# Designing a nanobody against endoribonuclease L-PSP

The target was endoribonuclease L-PSP from Pseudomonadota.

Target sequence: MLLERINYPELGLPVGPYTHAVIQGDTLYTSGFTAFGTADQDASIGDQAKAIFSQLKSIAKAQNISLQNLVKVTVFVTDMSDMDALRATLAEIYGEHIPASSLIKIEALFAPELKIEIEAIFAL

Starting nanobody, numbered sequentially along the chain: QLQLVETGGGLVKPGGSLRLSCVVSGFSVEYNPMAWVRQAPGKELEWVSTIIDVFDLTYYEDSVRGRFTISTDNAKNTLYLQMSSLKPEDTAVYYCARVMYGVSTSDPKFGPWGQGTQVTVSS

A model of the two together, with the target as the first chain:
Amino acid sequence: MLLERINYPELGLPVGPYTHAVIQGDTLYTSGFTAFGTADQDASIGDQAKAIFSQLKSIAKAQNISLQNLVKVTVFVTDMSDMDALRATLAEIYGEHIPASSLIKIEALFAPELKIEIEAIFAL
Amino acid sequence: QLQLVETGGGLVKPGGSLRLSCVVSGFSVEYNPMAWVRQAPGKELEWVSTIIDVFDLTYYEDSVRGRFTISTDNAKNTLYLQMSSLKPEDTAVYYCARVMYGVSTSDPKFGPWGQGTQVTVSS
Repeated sequence: MLLERINYPELGLPVGPYTHAVIQGDTLYTSGFTAFGTADQDASIGDQAKAIFSQLKSIAKAQNISLQNLVKVTVFVTDMSDMDALRATLAEIYGEHIPASSLIKIEALFAPELKIEIEAIFAL
Repeated sequence: QLQLVETGGGLVKPGGSLRLSCVVSGFSVEYNPMAWVRQAPGKELEWVSTIIDVFDLTYYEDSVRGRFTISTDNAKNTLYLQMSSLKPEDTAVYYCARVMYGVSTSDPKFGPWGQGTQVTVSS
């Protein structure tokens, strides 16, 4: 069994013991992404979600696929207040190609300003 | 509201040392990736070093590796650059900045910025 472990140069180096993505067969699994180290690190949860999907789109583009190839996302949030804005943002991002999805509240992320983390699975 | 203030520049002979400081207010140097960048006369901005303090990671541009050390003092919310074995090629205005995108890439984006501090290395 061969796994391909990939870091995407446009996203910088991983800041811990992980790779940006692992490919097994025709399936790509991403690490969790946040707005950490972006202009949106202290922005609203919706803007942080957009910053995360900008990173996921970069991965998809590097693999010659798009967000239409999303199979599943797992969405971790630190606070469930004002979820309407997040859900509207996600709906706009997905368009017609809505992935399987879990949305879960967690206690905290790596920096106090971070409100959301998303990991994804793509079909290649 | 966000403010970064660099100090510690000056005139130094080749082989000498300087320590630059950057006092930050409005955000945490512990939880935000921070960088030193420099601009030599007539040249574009050049990334020098990045620290991600919360993960205890440091990164250096090849020409300064082994001569420069980036660090923080989280109690003072201050970023440092210890420079040693200085060369005339290190002459530049040095800025501290928050990394806004592309941590440890060849094309990171920076801001907000400090005002800069001049380092001049000459005999």

Every structure described here was predicted, and every verdict on binding was computed from those structures rather than measured.

## Mutant 1: Tyr31 to Asn and Val103 to Leu

With Tyr31 to Asn and Val103 to Leu, the binder was predicted to grip the target far worse than the starting design, which remained the running best. In CDR1, Tyr31 had rested against target Ala111 and Pro112 while its backbone hydrogen-bonded to Gln41. In CDR3, Val103 had only grazed target Gly12, Leu13 and Gly37. The mutant could not be placed reliably on the target. Losing the aromatic ring was a plausible cause, but the bulkier leucine could also have contributed.

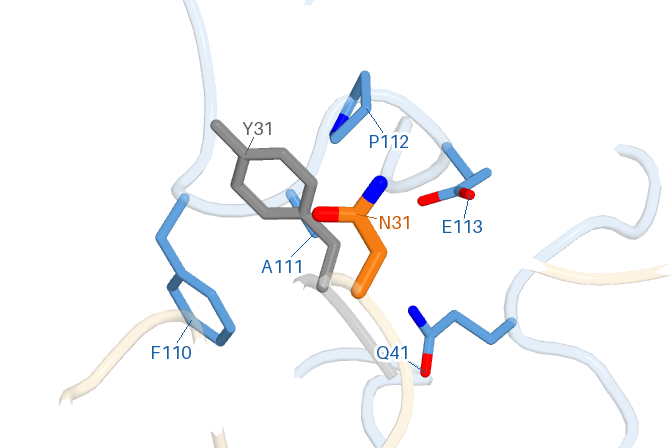
Tyr31 to Asn, with the old side chain in gray, the new one in orange, and target residues including Gln41, Ala111 and Pro112 in blue. Dashes in these pictures mark polar contacts in a single prediction; a bond that most other predictions lack is treated as absent in the text.

## Mutant 2: Phe55 to Leu and Leu57 to Gly

The predicted consequence of Phe55 to Leu and Leu57 to Gly, both in CDR2, was greatly weakened binding. Phe55 had covered a hydrophobic patch formed by target Val15, Phe36 and Phe110, and Leu57 had also leaned on Val15. No dependable complex emerged, perhaps because shrinking both side chains removed too much nonpolar surface. Neither change was kept.

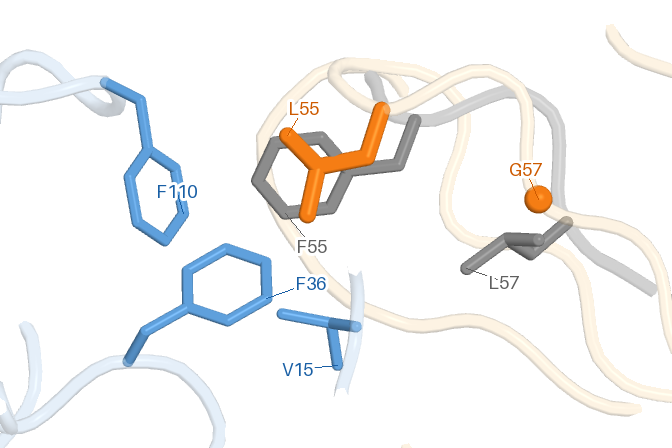
Phe55 to Leu and Leu57 to Gly beside target Val15, Phe36 and Phe110.

## Mutant 3: Tyr101 to Arg and Ser106 to Gly

Per the model, Tyr101 to Arg and Ser106 to Gly in CDR3 probably enhanced recognition of the target, and this mutant became the running best. Tyr101 had hydrogen-bonded to the backbone of target Glu10. Arg101 instead bonded to the Phe36 backbone and to Gln55, lay against Thr38, and kept the existing main-chain bond with Gly37. Arginine's long reach and hydrogen-bond donors appeared to suit these acceptors, although the paired change prevented sole credit.

Ser106 had lacked a stable contact, and Gly106 only brushed target Pro9 and Glu10. Elsewhere, binder Val103 gained packing against target Ser54, while binder Asn32, Ser104 and Thr105 lost their respective contacts with Gln41, Leu13 and Gly12.

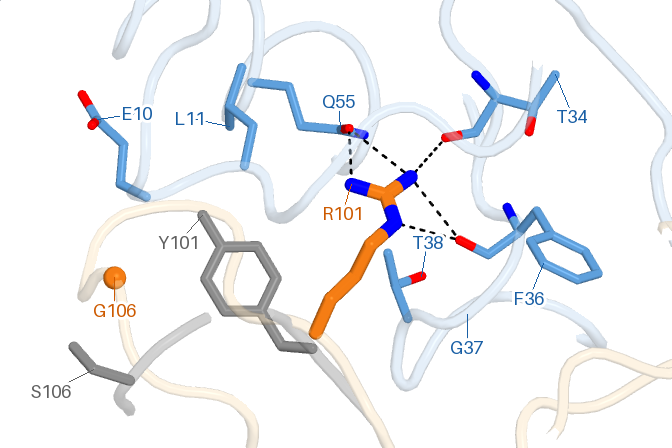
Tyr101 to Arg and Ser106 to Gly, with target residues including Glu10, Phe36, Gly37, Thr38 and Gln55.

## Mutant 4: Tyr31 to Phe and Val103 to Pro

In the presence of Tyr31 to Phe and Val103 to Pro, modelled binding appeared diminished, and the pair was dropped. Phe31 reproduced tyrosine's contacts with target Gln41, Ala111 and Pro112. Pro103, however, lost valine's packing against target Thr38 and Ser54. This pointed to proline, which restricts a loop's backbone, as the likelier cause, though it was not tested alone.

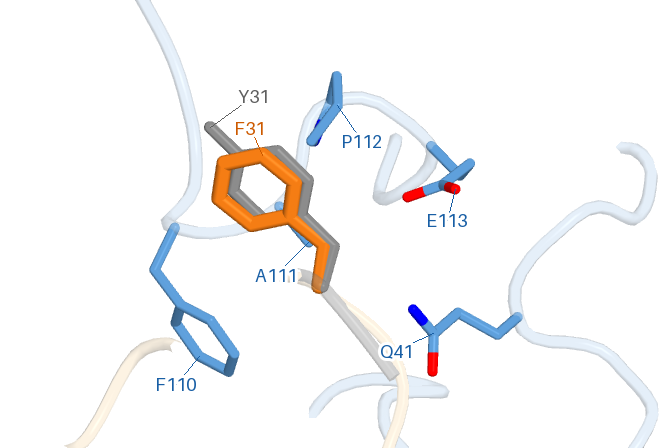
Tyr31 to Phe near target Gln41, Ala111 and Pro112.

## Mutant 5: Phe55 to Val and Met100 to His

With Phe55 to Val and Met100 to His, the binder was expected to grip the target about as well as the running best, which stayed in place. The smaller Val55 still reached target Phe110 but no longer Val15 or Phe36. In CDR3, Met100 had rested on target Ala39, whereas His100 lay against Thr38 and Ala39 and hydrogen-bonded to their backbones. Binder Asn32 also gained bonds to target Gln41 and Glu113. These polar gains may have offset the lost hydrophobic packing.

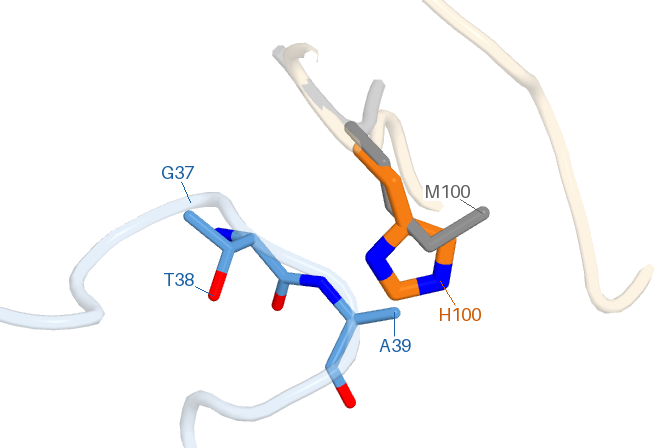
Met100 to His beside target Gly37, Thr38 and Ala39.

## Mutant 6: Met100 to Leu

The computed consequence of Met100 to Leu was sharply weakened binding, so methionine stayed. Met100 had packed against target Ala39, but the leucine version yielded no trustworthy binding arrangement. A branched side chain may have fitted this version of CDR3 less easily than flexible methionine, although there were no new contacts to confirm that.

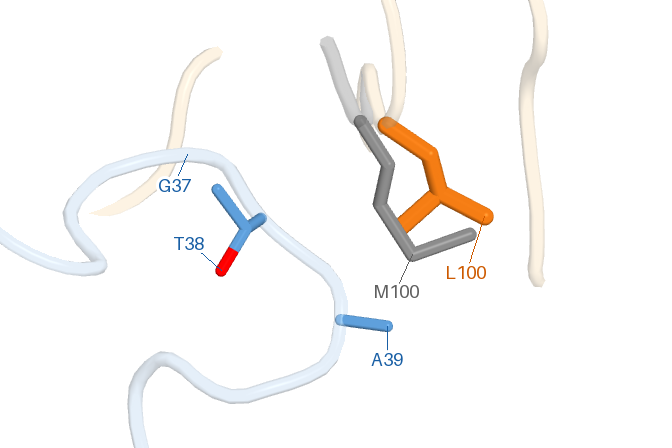
Met100 to Leu, overlaid on the earlier design's pose, with target Gly37, Thr38 and Ala39.

## Mutant 7: Phe55 to Tyr

Per the model, Phe55 to Tyr probably impaired recognition severely, and it was not retained. Adding just a hydroxyl to the ring that had sat against target Val15, Phe36 and Phe110 left the binder without a convincing placement. A reasonable inference was that this greasy patch offered the hydroxyl too little room or no hydrogen-bond partner.

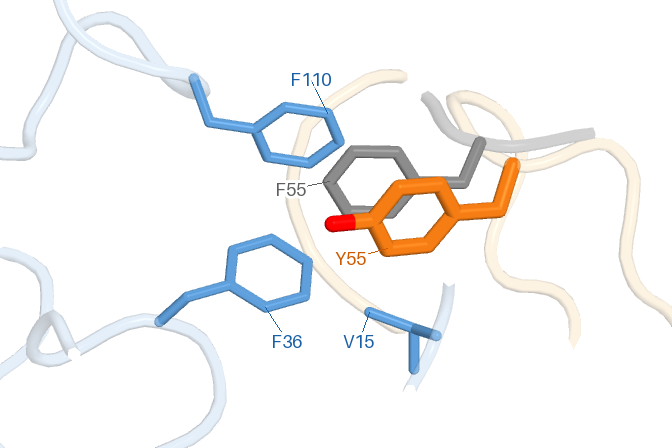
Phe55 to Tyr with target Val15, Phe36 and Phe110.

## Mutant 8: Val103 to Thr

In the presence of Val103 to Thr, predicted binding appeared enhanced, giving a new running best. Valine had packed against target Thr38 and Ser54. Threonine kept that packing, extended it to Ala51 and Gln55 in the target's helix, and hydrogen-bonded to Ser54, while its backbone bonded to Ser58. Threonine has nearly valine's shape with a hydroxyl replacing a methyl, so it probably matched this polar helix face without giving up the fit.

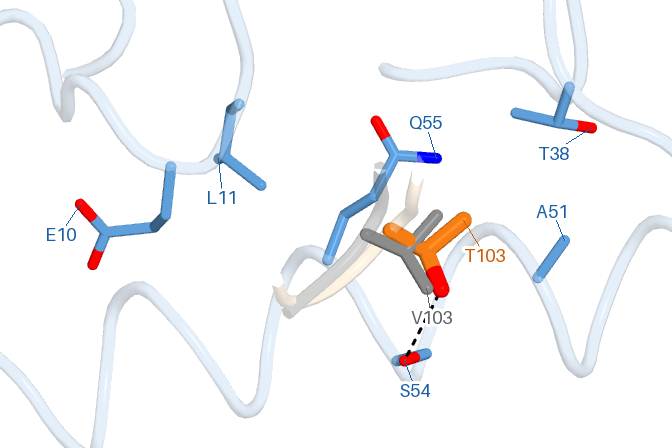
Val103 to Thr near target Thr38, Ala51, Ser54 and Gln55.

## Mutant 9: Arg101 to Tyr and Gly106 to Glu

With Arg101 to Tyr and Gly106 to Glu, the binder was predicted to grip far worse, and both changes were discarded. Arg101 had been bonding to the backbones of target Thr34 and Phe36 and to Gln55, and resting on Thr38. Tyrosine preserved only the main-chain bond with Gly37. Glu106 lost the backbone bond that glycine had by then formed with target Glu10, and binder Thr103 lost its bond to Ser58. Removing arginine's network probably mattered, but so might placing a negative charge near Glu10.

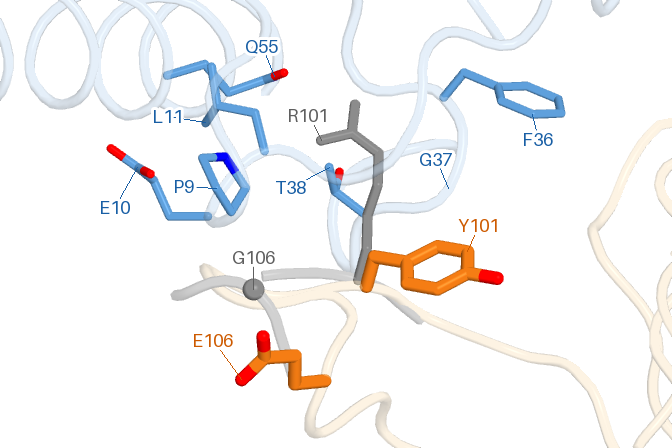
Arg101 to Tyr and Gly106 to Glu, with target residues including Glu10, Phe36, Gly37 and Gln55.

## Mutant 10: Val54 to Asp and Arg101 to Ser

The modelled consequence of Val54 to Asp and Arg101 to Ser was much weaker binding, leaving the running best unchanged. Val54 in CDR2 had touched target Phe36, a nonpolar neighbor poorly suited to a carboxylate. Serine was presumably too short to span from the target's Thr34 and Phe36 to Gln55 as arginine had. No reliable complex was obtained, and either change could have been responsible.

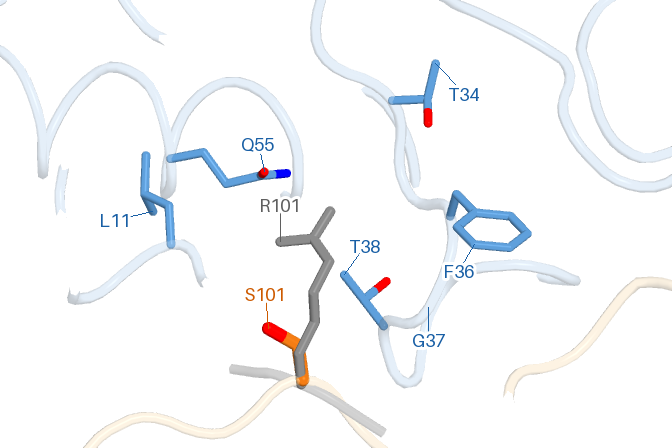
Arg101 to Ser, overlaid on the earlier design's pose, near target Thr34, Phe36, Gly37, Thr38 and Gln55.

## Mutant 11: Leu57 to Ile

Per the model, Leu57 to Ile probably left recognition of the target intact. Isoleucine rested on target Val15 just as leucine had, consistent with their similar size and hydrophobicity. Binder Tyr59 picked up a contact with target Leu13, but no clear advantage followed, and leucine was kept.

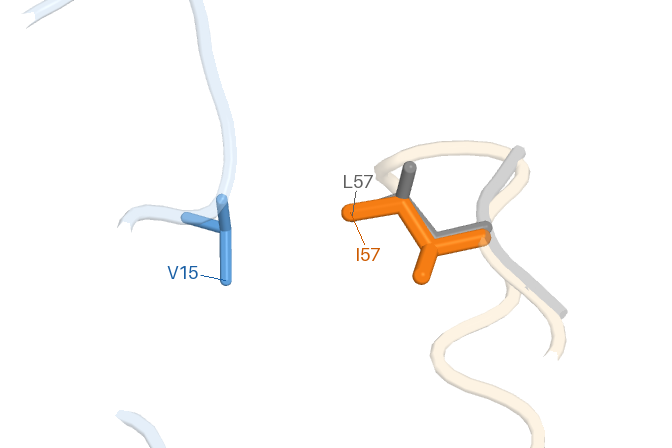
Leu57 to Ile beside target Val15.

## Mutant 12: Ile52 to Val and Leu57 to Arg

In the presence of Ile52 to Val and Leu57 to Arg, computed binding appeared greatly diminished, and neither was carried forward. In CDR2, Ile52 had lain against target Phe36 and Leu57 against Val15. The mutant found no well-defined position on the target. Shortening one hydrophobic side chain and charging the other may both have disturbed the fit to this patch.

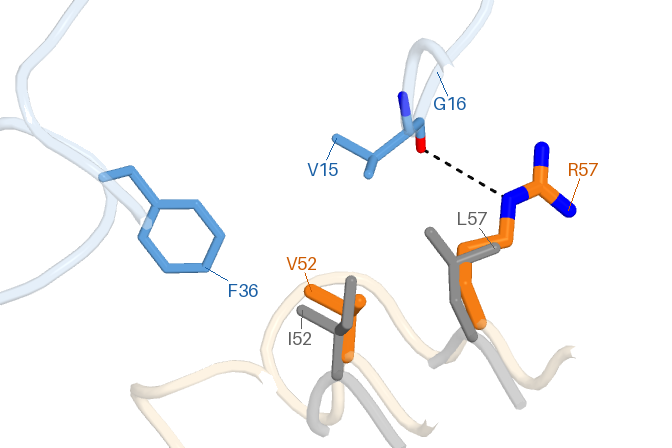
Ile52 to Val and Leu57 to Arg with target Val15, Gly16 and Phe36.

## Mutant 13: Asn32 to His and Lys109 to Tyr

With Asn32 to His and Lys109 to Tyr, the binder was predicted to grip the target better and became the running best. In CDR1, Asn32 had been only skimming target Gln41 and Glu113. His32 packed against Gln41 and hydrogen-bonded to it and to Asp42, as a larger polar ring can. In CDR3, Lys109 had made no lasting contact, and Tyr109 merely grazed target Ala39. Binder Arg98 also gained a salt bridge with target Asp42. The contacts suggested histidine as the contributor, but tyrosine could have helped indirectly.

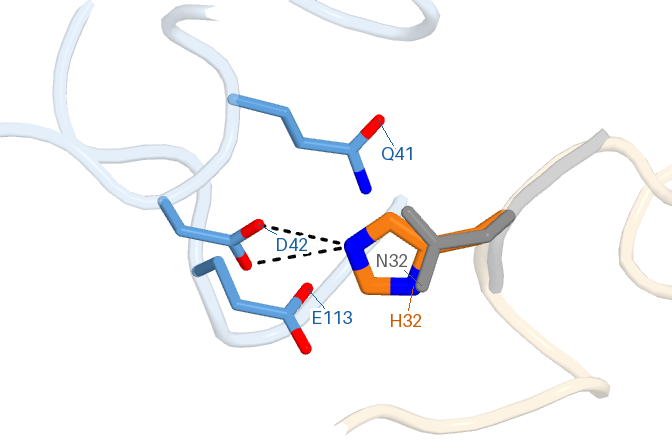
Asn32 to His near target Gln41, Asp42 and Glu113.

## Mutant 14: Leu57 to Ile and Ser104 to Val

The predicted consequence of Leu57 to Ile and Ser104 to Val was weakened binding, so the pair was set aside. Ile57 still met target Val15, and Val104 in CDR3, like serine, made only glancing contacts. Nearby, however, binder Arg101 lost its bond to the target's Thr34 backbone and its packing against Gly37, and binder Thr103 lost its bond to Ser54. Since Leu57 to Ile had been neutral earlier, the branched valine was the likelier cause, perhaps through a shift in the loop.

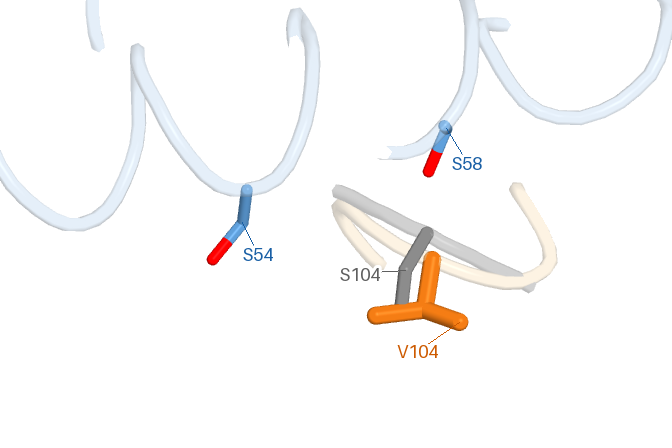
Ser104 to Val beside target Ser54 and Ser58.

## Mutant 15: Glu30 to Tyr and Ser104 to Val

Per the model, Glu30 to Tyr and Ser104 to Val probably impaired recognition greatly, and the running best stood. Position 30 in CDR1 had no stable target contact before or after, and Val104 again only brushed target Glu10 and Ser58. Binder His32 traded its bond with target Asp42 for one with Glu113, and binder Arg101 stopped packing against Gly37. Suspicion again fell on valine, but these modest shifts did not explain so large a drop.

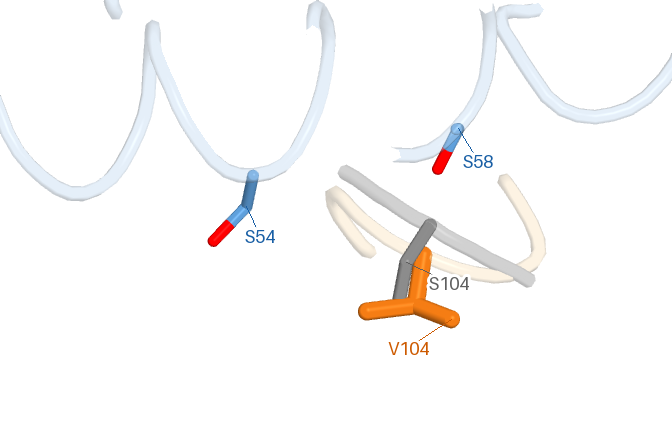
Ser104 to Val in this mutant, with target Ser54 and Ser58.

## Mutant 16: Met100 to Leu

In the presence of Met100 to Leu, modelled binding this time appeared essentially unaffected, and methionine was retained. Its packing against target Ala39 gave way to faint contacts with Gly37, Thr38 and Ala39. The same change had been very damaging in mutant 6, before the binder acquired Thr103, His32 and Tyr109. Additional anchoring may have made position 100 less critical, a reminder that an effect depends on the surrounding sequence.

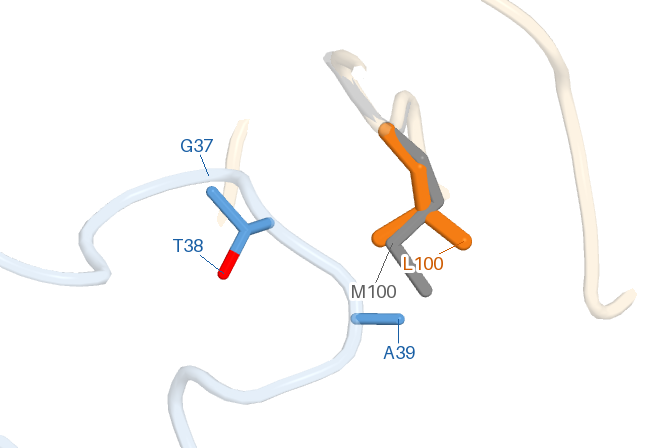
Met100 to Leu near target Gly37, Thr38 and Ala39.

## Mutant 17: Glu30 to Tyr and Gly111 to Asp

With Glu30 to Tyr in CDR1 and Gly111 to Asp in CDR3, the binder was expected to grip about the same, and neither change was adopted. Neither position engaged the target steadily, before or after. Binder His32 exchanged its bonds to target Gln41 and Asp42 for one to Glu113, binder Arg98 lost its salt bridge, and binder Gly106 regained its backbone bond with target Glu10. The polar contacts around Asp42 therefore seemed replaceable.

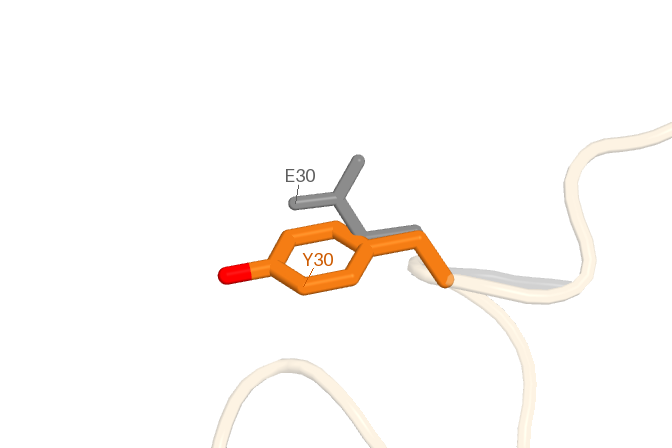
Glu30 to Tyr, with no target residue close enough to be drawn.

## The final design

The overall best was mutant 13, carrying Asn32 to His, Tyr101 to Arg, Val103 to Thr, Ser106 to Gly and Lys109 to Tyr. It was predicted to bind far better than the starting design, with moderate confidence in the modelled interface.

Final sequence: QLQLVETGGGLVKPGGSLRLSCVVSGFSVEYHPMAWVRQAPGKELEWVSTIIDVFDLTYYEDSVRGRFTISTDNAKNTLYLQMSSLKPEDTAVYYCARVMRGTSTGDPYFGPWGQGTQVTVSS

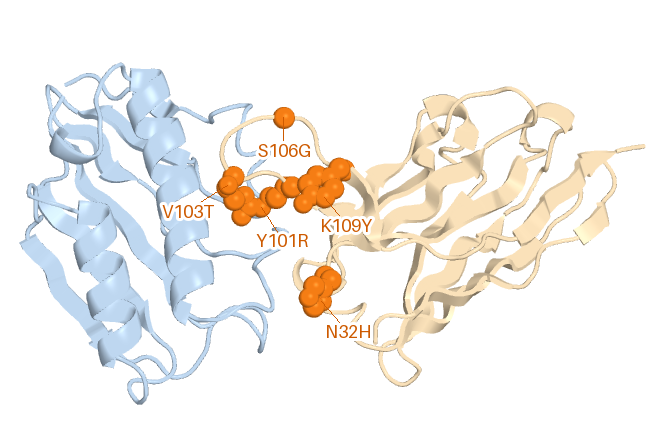
The whole final complex, with the target in pale blue, the binder in pale orange, and side chains that differ from the start as orange spheres.

## What this target wants from a binder

The predictions favored a hydrophobic CDR2, with Ile52, Val54, Phe55 and Leu57 covering target Val15, Phe36 and Phe110. Isoleucine was tolerated at 57, and valine at 55 was tolerated alongside His100. In CDR3, they favored designs with a long hydrogen-bond donor, Arg101, reaching the target's Thr34 and Phe36 backbones and Gln55. A small hydroxyl-bearing residue, Thr103, against target Ser54 was the only gain isolated to a single change. In CDR1, the favored design placed an aromatic ring at 31 against target Ala111 and Pro112, and histidine at 32 near Gln41 and Asp42.

The predictions argued against tyrosine at binder position 55 and, depending on the background, leucine at 100. On the less certain evidence of paired changes, they also disfavored Asp54 or Arg57 on the hydrophobic patch, shrinking positions 55 and 57 together, replacing Arg101, and introducing Asn31, Pro103 or Val104.